Variants of a nanobody against small ribosomal subunit protein uS8

The target is small ribosomal subunit protein uS8: MTGNDPFANALSALNNAESVGHLEQTVSPASNEIGSVLEVFYDRGYIDGFSFVDDGKAGEFEVELKGAINECGPVKPRYSAGADEFEKWEKRFLPARDYGTLVVTTSHGIMSHYEAREQGVGGQVIAYVY

The starting binder is a nanobody, numbered sequentially along its chain: QVQLQESGGGLVQPGGSLRLSCAASGYTSKFYILNWVRQAPGEGREWVSGIFVSDGSTYYADSVKGRFTIARDNVKNTLYLLMDSLKSDDTAVYYCARTFVIGDIDDPSVYWGQGTQVTVSS

Predicted structure:
């Protein structure tokens, strides 16, 4: 029995909403992992923000879109990379040098690959956005 | 990266009051929920209260409603828990934590301080 991948589903929903030009998208269920990725998207300029909504269950995020996402998605499997090893994953998932963002889960938290490189930490690549 | 440091714990009589502080340093975000969580000896962690950084909305566990008040100083990025009408079963180590979801404290991405001890004497 498979199909309970809320992380992948959330990124798909954002991708679909941006492709049709919606200004807002709800993703559910909410989680701290999804919220951390949305924060990276905000910090890198891909969304205008998001907010938690208590729906009596696991909750939802309402995401404010601004048309800045061309594509986003999960990275499967979650490849491990040292702080100096992000270039090949940039080339694989992003369309150009220094364009777009990989999201990395590290021992210091979930952050962009730019911040992970700057801090000198490695981790697992979990998502991309451009 | 975020660092959380709790303070203000101590020994207090039943019915007394206490104010806890949590200094957050490093990266701050308007999308987080700042939380107080407590752990009594030999027990699991219990979520106590949370405040949304974005709009200041507050939430409380039923066990503390009407007695505890969560507040935040946006300028100092400091979280407070004002505890009134303290009872012996409020004795615990109190931690602050940041999350994106109310009450979800079991996620490995949740960061914790070292905690501050509150003891309500009987």

All structures and binding effects here are computed predictions, not laboratory measurements.

Mutant 1. The binder's F31, in CDR1, rests against target Y42, G49 and F50. Does F31→Y favour binding or disfavour it?

Result: Neither, it seems, as predicted binding is about the same. Tyrosine touches the same residues, suggesting that the ring matters and the hydroxyl adds little. F31 stays.

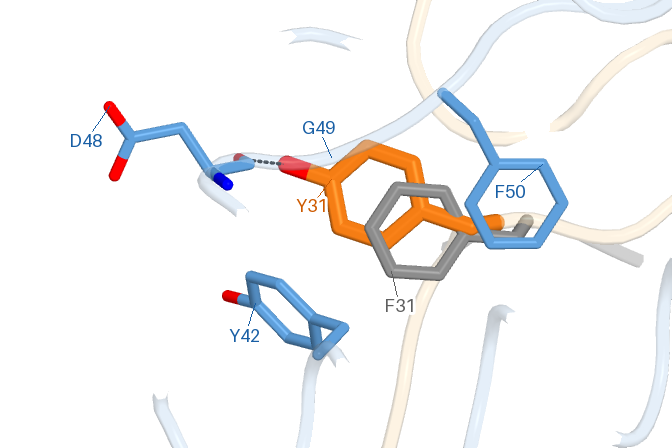
F31→Y beside target Y42, D48, G49 and F50, with the old side chain gray, the new one orange and target residues blue. Throughout, dashed lines are the polar contacts of just the one model drawn; the text follows the consensus of the predictions, so the two can differ.

Mutant 2. In CDR3, the binder's V101 nestles among target A30, S31, F52 and F61, and its backbone hydrogen-bonds to N32. Does V101→F reduce the binder's hold?

Result: Yes, the predicted hold is greatly reduced. No reliable bound structure emerges, perhaps because a phenyl ring cannot fit where the compact valine sits. V101 stays.

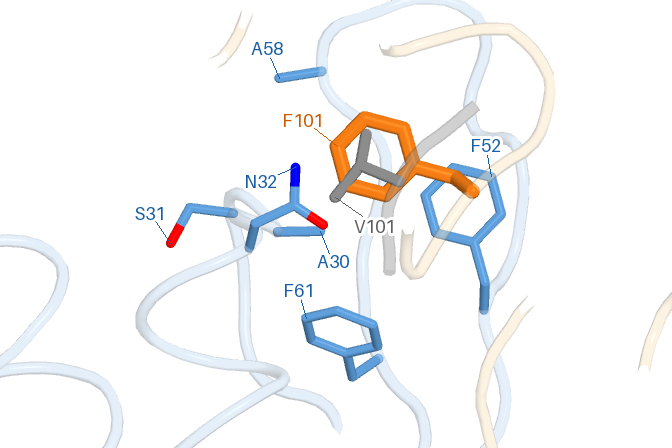
V101→F with target A30, S31, N32, F52, A58 and F61.

Mutant 3. The binder's D104, in CDR3, makes a backbone hydrogen bond to target N32. Is D104→N harmful or helpful?

Result: Helpful, by prediction, and this becomes the best design so far. The backbone bond persists, while binder S29 gains contact with target Y42 and binder F100 stops leaning on target N32. Shedding a negative charge may suit this acidic part of the target, though the contacts do not establish that.

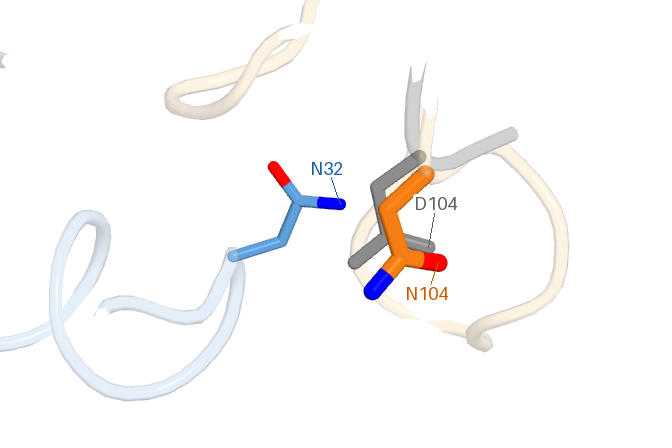
D104→N beside target N32.

Mutant 4. The binder's new N104 holds target N32 through its backbone. What happens to binding if N104→S is introduced?

Result: Predicted binding stays roughly put. Serine keeps the bond, and binder F100 again leans on target N32. A backbone interaction can probably be served by either small, neutral, polar residue. N104 stays.

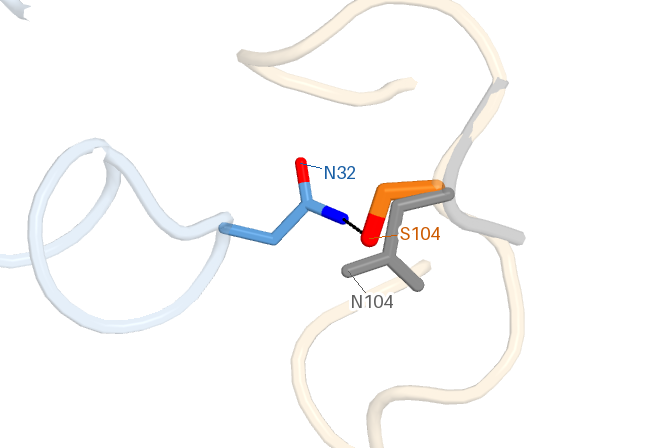
N104→S beside target N32.

Mutant 5. The ring of binder F31 covers target Y42, G49 and F50. Does F31→K favour binding or disfavour it?

Result: It strongly disfavours predicted binding. Of those partners, lysine keeps only F50, and new contacts from binder F100 and D107 to target N32 do not compensate. A flexible, charged chain probably covers this aromatic patch poorly, whereas phenylalanine and tyrosine both offer a flat face. F31 stays.

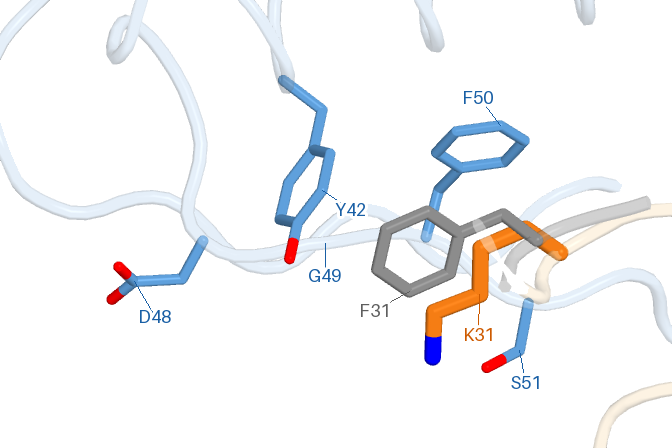
F31→K with target Y42, D48, G49, F50 and S51.

Mutant 6. In CDR3, binder F100 lies against target G35, S36, E39, F50 and F61, with a backbone hydrogen bond to N32. Binder I102 touches target F52. Do F100→V and I102→Y together loosen the hold?

Result: Yes, the computed hold is far weaker, and neither mutation is kept. The model finds no dependable placement for the binder. Valine may leave a gap, or tyrosine may crowd target F52, but this pair cannot separate the two effects.

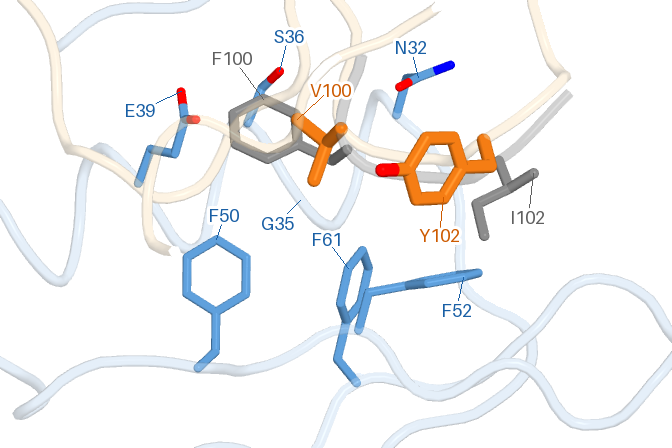
F100→V and I102→Y with target N32, G35, S36, E39, F50, F52 and F61.

Mutant 7. The binder's S29, in CDR1, hydrogen-bonds to target E39 and sits against both E39 and Y42. Is S29→R harmful or helpful?

Result: Harmful, the prediction says. Arginine finds no lasting partner despite the negative charge of target E39, although binder F100 regains packing against target N32. The long chain probably cannot reproduce serine's close approach. S29 stays.

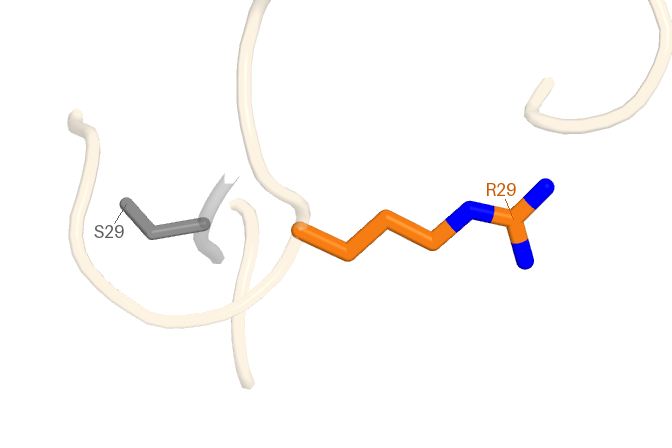
S29→R, with the old binder overlaid on the new pose and no target residue near enough to draw.

Mutant 8. Binder F100 spans target G35, S36 and E39 on a helix and F50 and F61 on strands. What happens to binding with F100→S?

Result: Predicted binding decreases sharply, and the bound arrangement becomes uncertain. A small, polar serine presumably leaves the space between helix and strands unfilled. F100 stays.

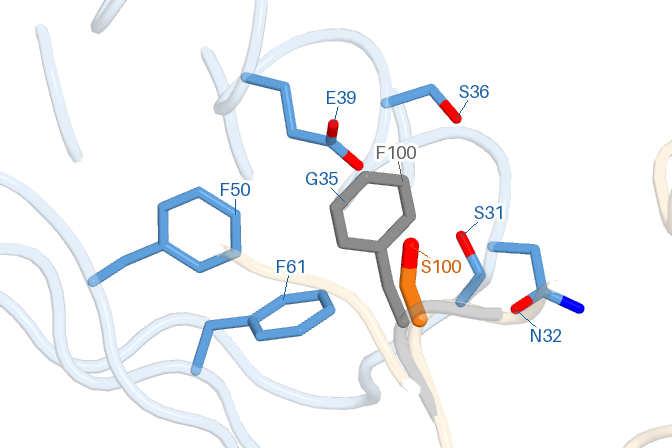
F100→S with target S31, N32, G35, S36, E39, F50 and F61.

Mutant 9. Binder S29 still touches target Y42 and hydrogen-bonds to E39. Does S29→I favour binding or disfavour it?

Result: It heavily disfavours modelled binding. Isoleucine makes no stable contact, and binder I102 loses touch with target F52. Both isoleucine and arginine are larger than serine and lack its hydroxyl, so the site appears to prefer a small hydrogen-bonding residue. S29 stays.

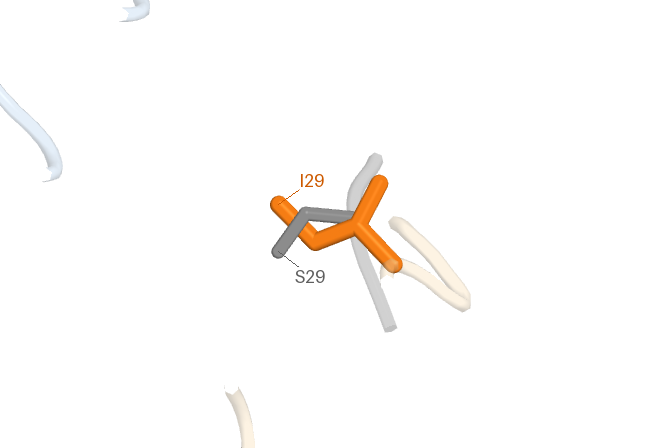
S29→I, with the old binder overlaid on the new pose and no target residue near enough to draw.

Mutant 10. In CDR3, binder I102 touches target F52, while binder Y111 has no consistent partner. Do I102→L and Y111→H together reduce the hold?

Result: No, the predicted hold becomes firmer, and both enter the best design so far. Leucine keeps the hydrophobic contact with target F52, histidine grazes target G109, and binder D107 gains a hydrogen bond to the backbone of target N32. The loop may sit better, but this comparison alone credits neither mutation.

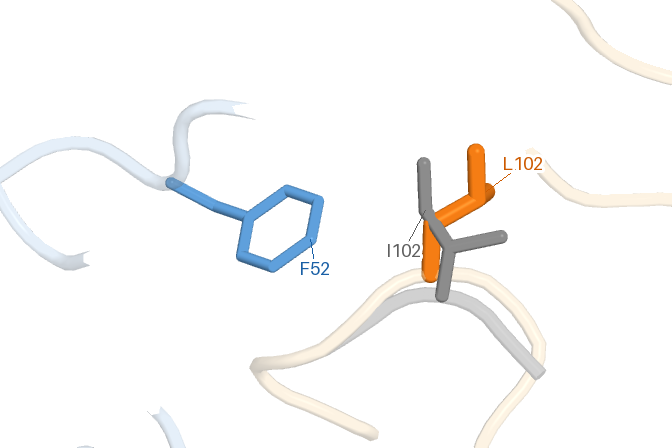
I102→L beside target F52.

Mutant 11. Binder H111 only brushes target G109. With L102 left in place, is the reversal H111→Y harmful or helpful?

Result: Harmful, according to the computation, so H111 stays. Tyrosine has no steady partner. Binder T28 loses a hydrogen bond to target D43, and binder S29 loses its packing against target E39 and Y42, although binder F100 and V101 gain packing against target N32. Histidine therefore contributes, perhaps by influencing how the loops sit, since its own faint contact explains little.

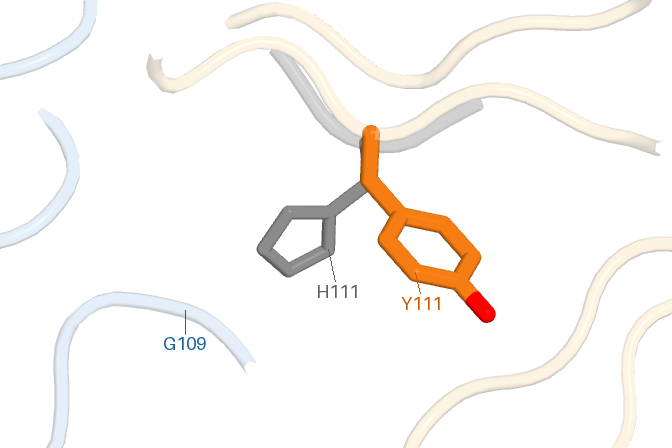
H111→Y beside target G109.

Mutant 12. The binder's S109, in CDR3, rests against target N32. What happens to binding with S109→G?

Result: Predicted binding increases, making this the best design so far. The glycine backbone hydrogen-bonds to target S36. Binder V101 now also presses against target N32, and binder D107 adds hydrogen bonds to target N32 and the backbone of E33. Lacking a side chain, glycine may let the loop settle closer to the helix.

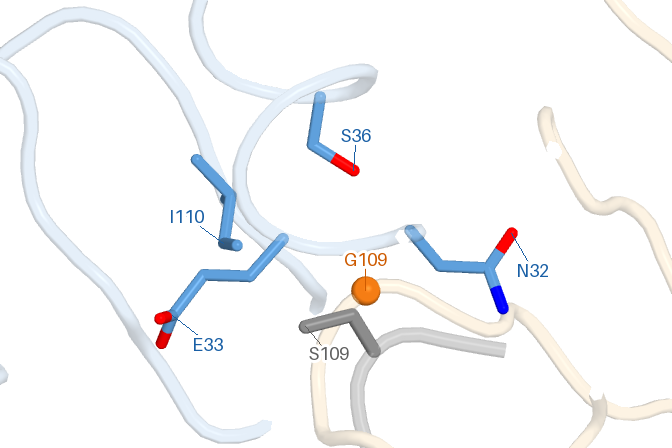
S109→G with target N32, E33, S36 and I110.

Mutant 13. Binder F100 still contacts target G35, S36, E39, F50 and F61, and bonds to N32 through its backbone. Does F100→I favour binding or disfavour it?

Result: It greatly disfavours predicted binding. Isoleucine keeps these contacts except for target E39. Binder Y32 gains a hydrogen bond to that glutamate, but binder R98 loses its salt bridge to it, and binder S29 parts from target Y42. Hydrophobicity alone seems insufficient without the ring's reach and shape. F100 stays.

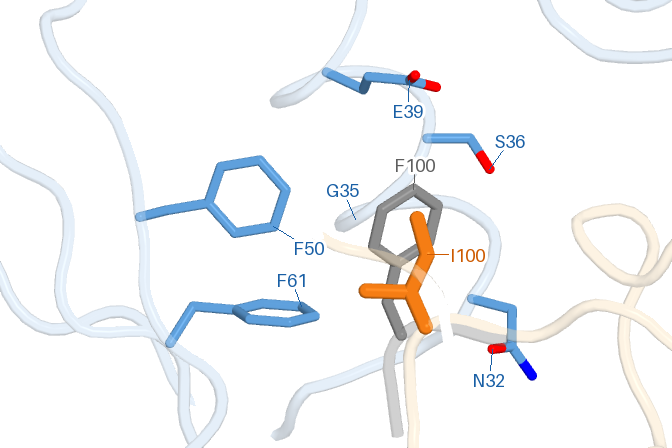
F100→I with target N32, G35, S36, E39, F50 and F61.

Mutant 14. Binder Y32, in CDR1, lightly touches target E39, and binder T99, in CDR3, lies against target N32. Do Y32→R and T99→K together weaken the hold?

Result: Yes, the expected hold is much reduced, and neither is kept. No trustworthy complex is predicted. Two long, positive side chains may crowd the interface or repel binder R98, but the loss cannot be assigned to either.

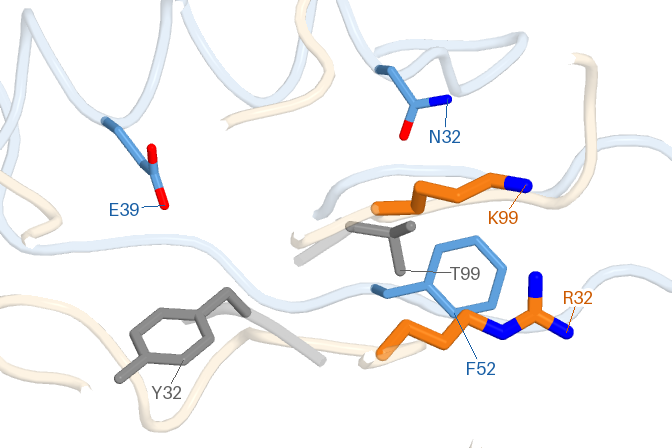
Y32→R and T99→K with target N32, E39 and F52.

Mutant 15. Binder Y32 skims target E39, while binder P108, in CDR3, just reaches target E33 and I110. Are Y32→A and P108→D together harmful or helpful?

Result: Neither, apparently, as predicted binding is about the same, and the pair is not carried forward. Alanine makes no lasting contact, and aspartate sits near the like charge of target E33. Binder Y27 and K30 gain hydrogen bonds to target E39 and Y42 respectively, while binder R98 loses its salt bridge and binder S29 leaves target Y42. Gains and losses may cancel.

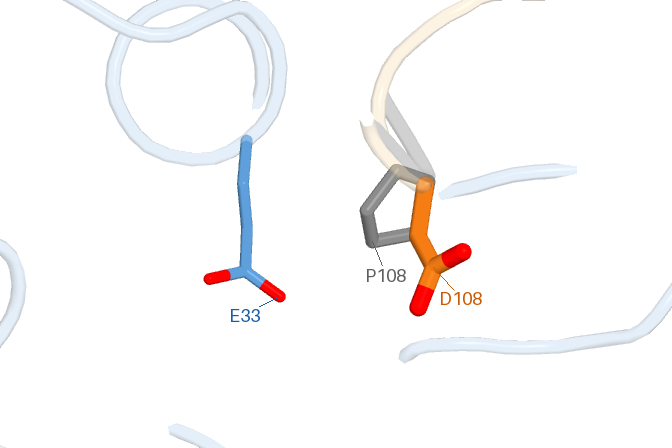
P108→D beside target E33.

The best design overall is mutant 12, which carries I102→L, D104→N, S109→G and Y111→H and is predicted to bind far better than the start: QVQLQESGGGLVQPGGSLRLSCAASGYTSKFYILNWVRQAPGEGREWVSGIFVSDGSTYYADSVKGRFTIARDNVKNTLYLLMDSLKSDDTAVYYCARTFVLGNIDDPGVHWGQGTQVTVSS

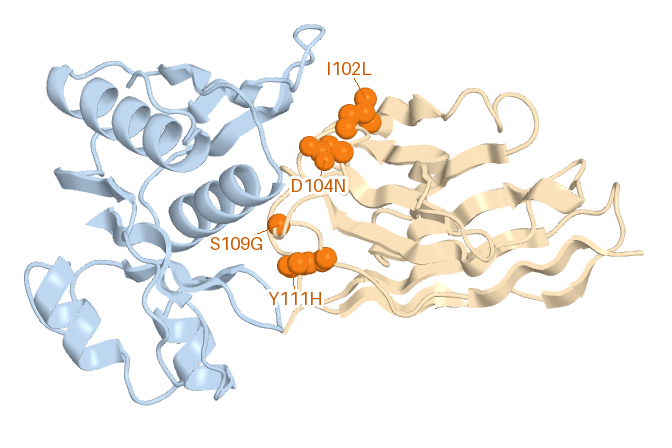
The final complex, with the target pale blue, the binder pale orange and side chains that differ from the start as orange spheres.

The predictions favour a binder with phenylalanine at 100, between the target's helix and strands, a compact valine at 101, and an aromatic ring at 31 over target Y42, G49 and F50. Binder L102 and F52 add hydrophobic contact with the target's own F52. Around this core, binder S29 and R98 engage target E39, while target N32 is held by binder D107 and the backbone of binder positions 100, 101 and 104. In CDR3, a neutral polar residue at 104, glycine at 109 and histidine at 111 are also favoured. The changes to avoid in the binder are added bulk at 29 or 101, loss of the ring at 31 or 100, and long positive side chains placed together at 32 and 99.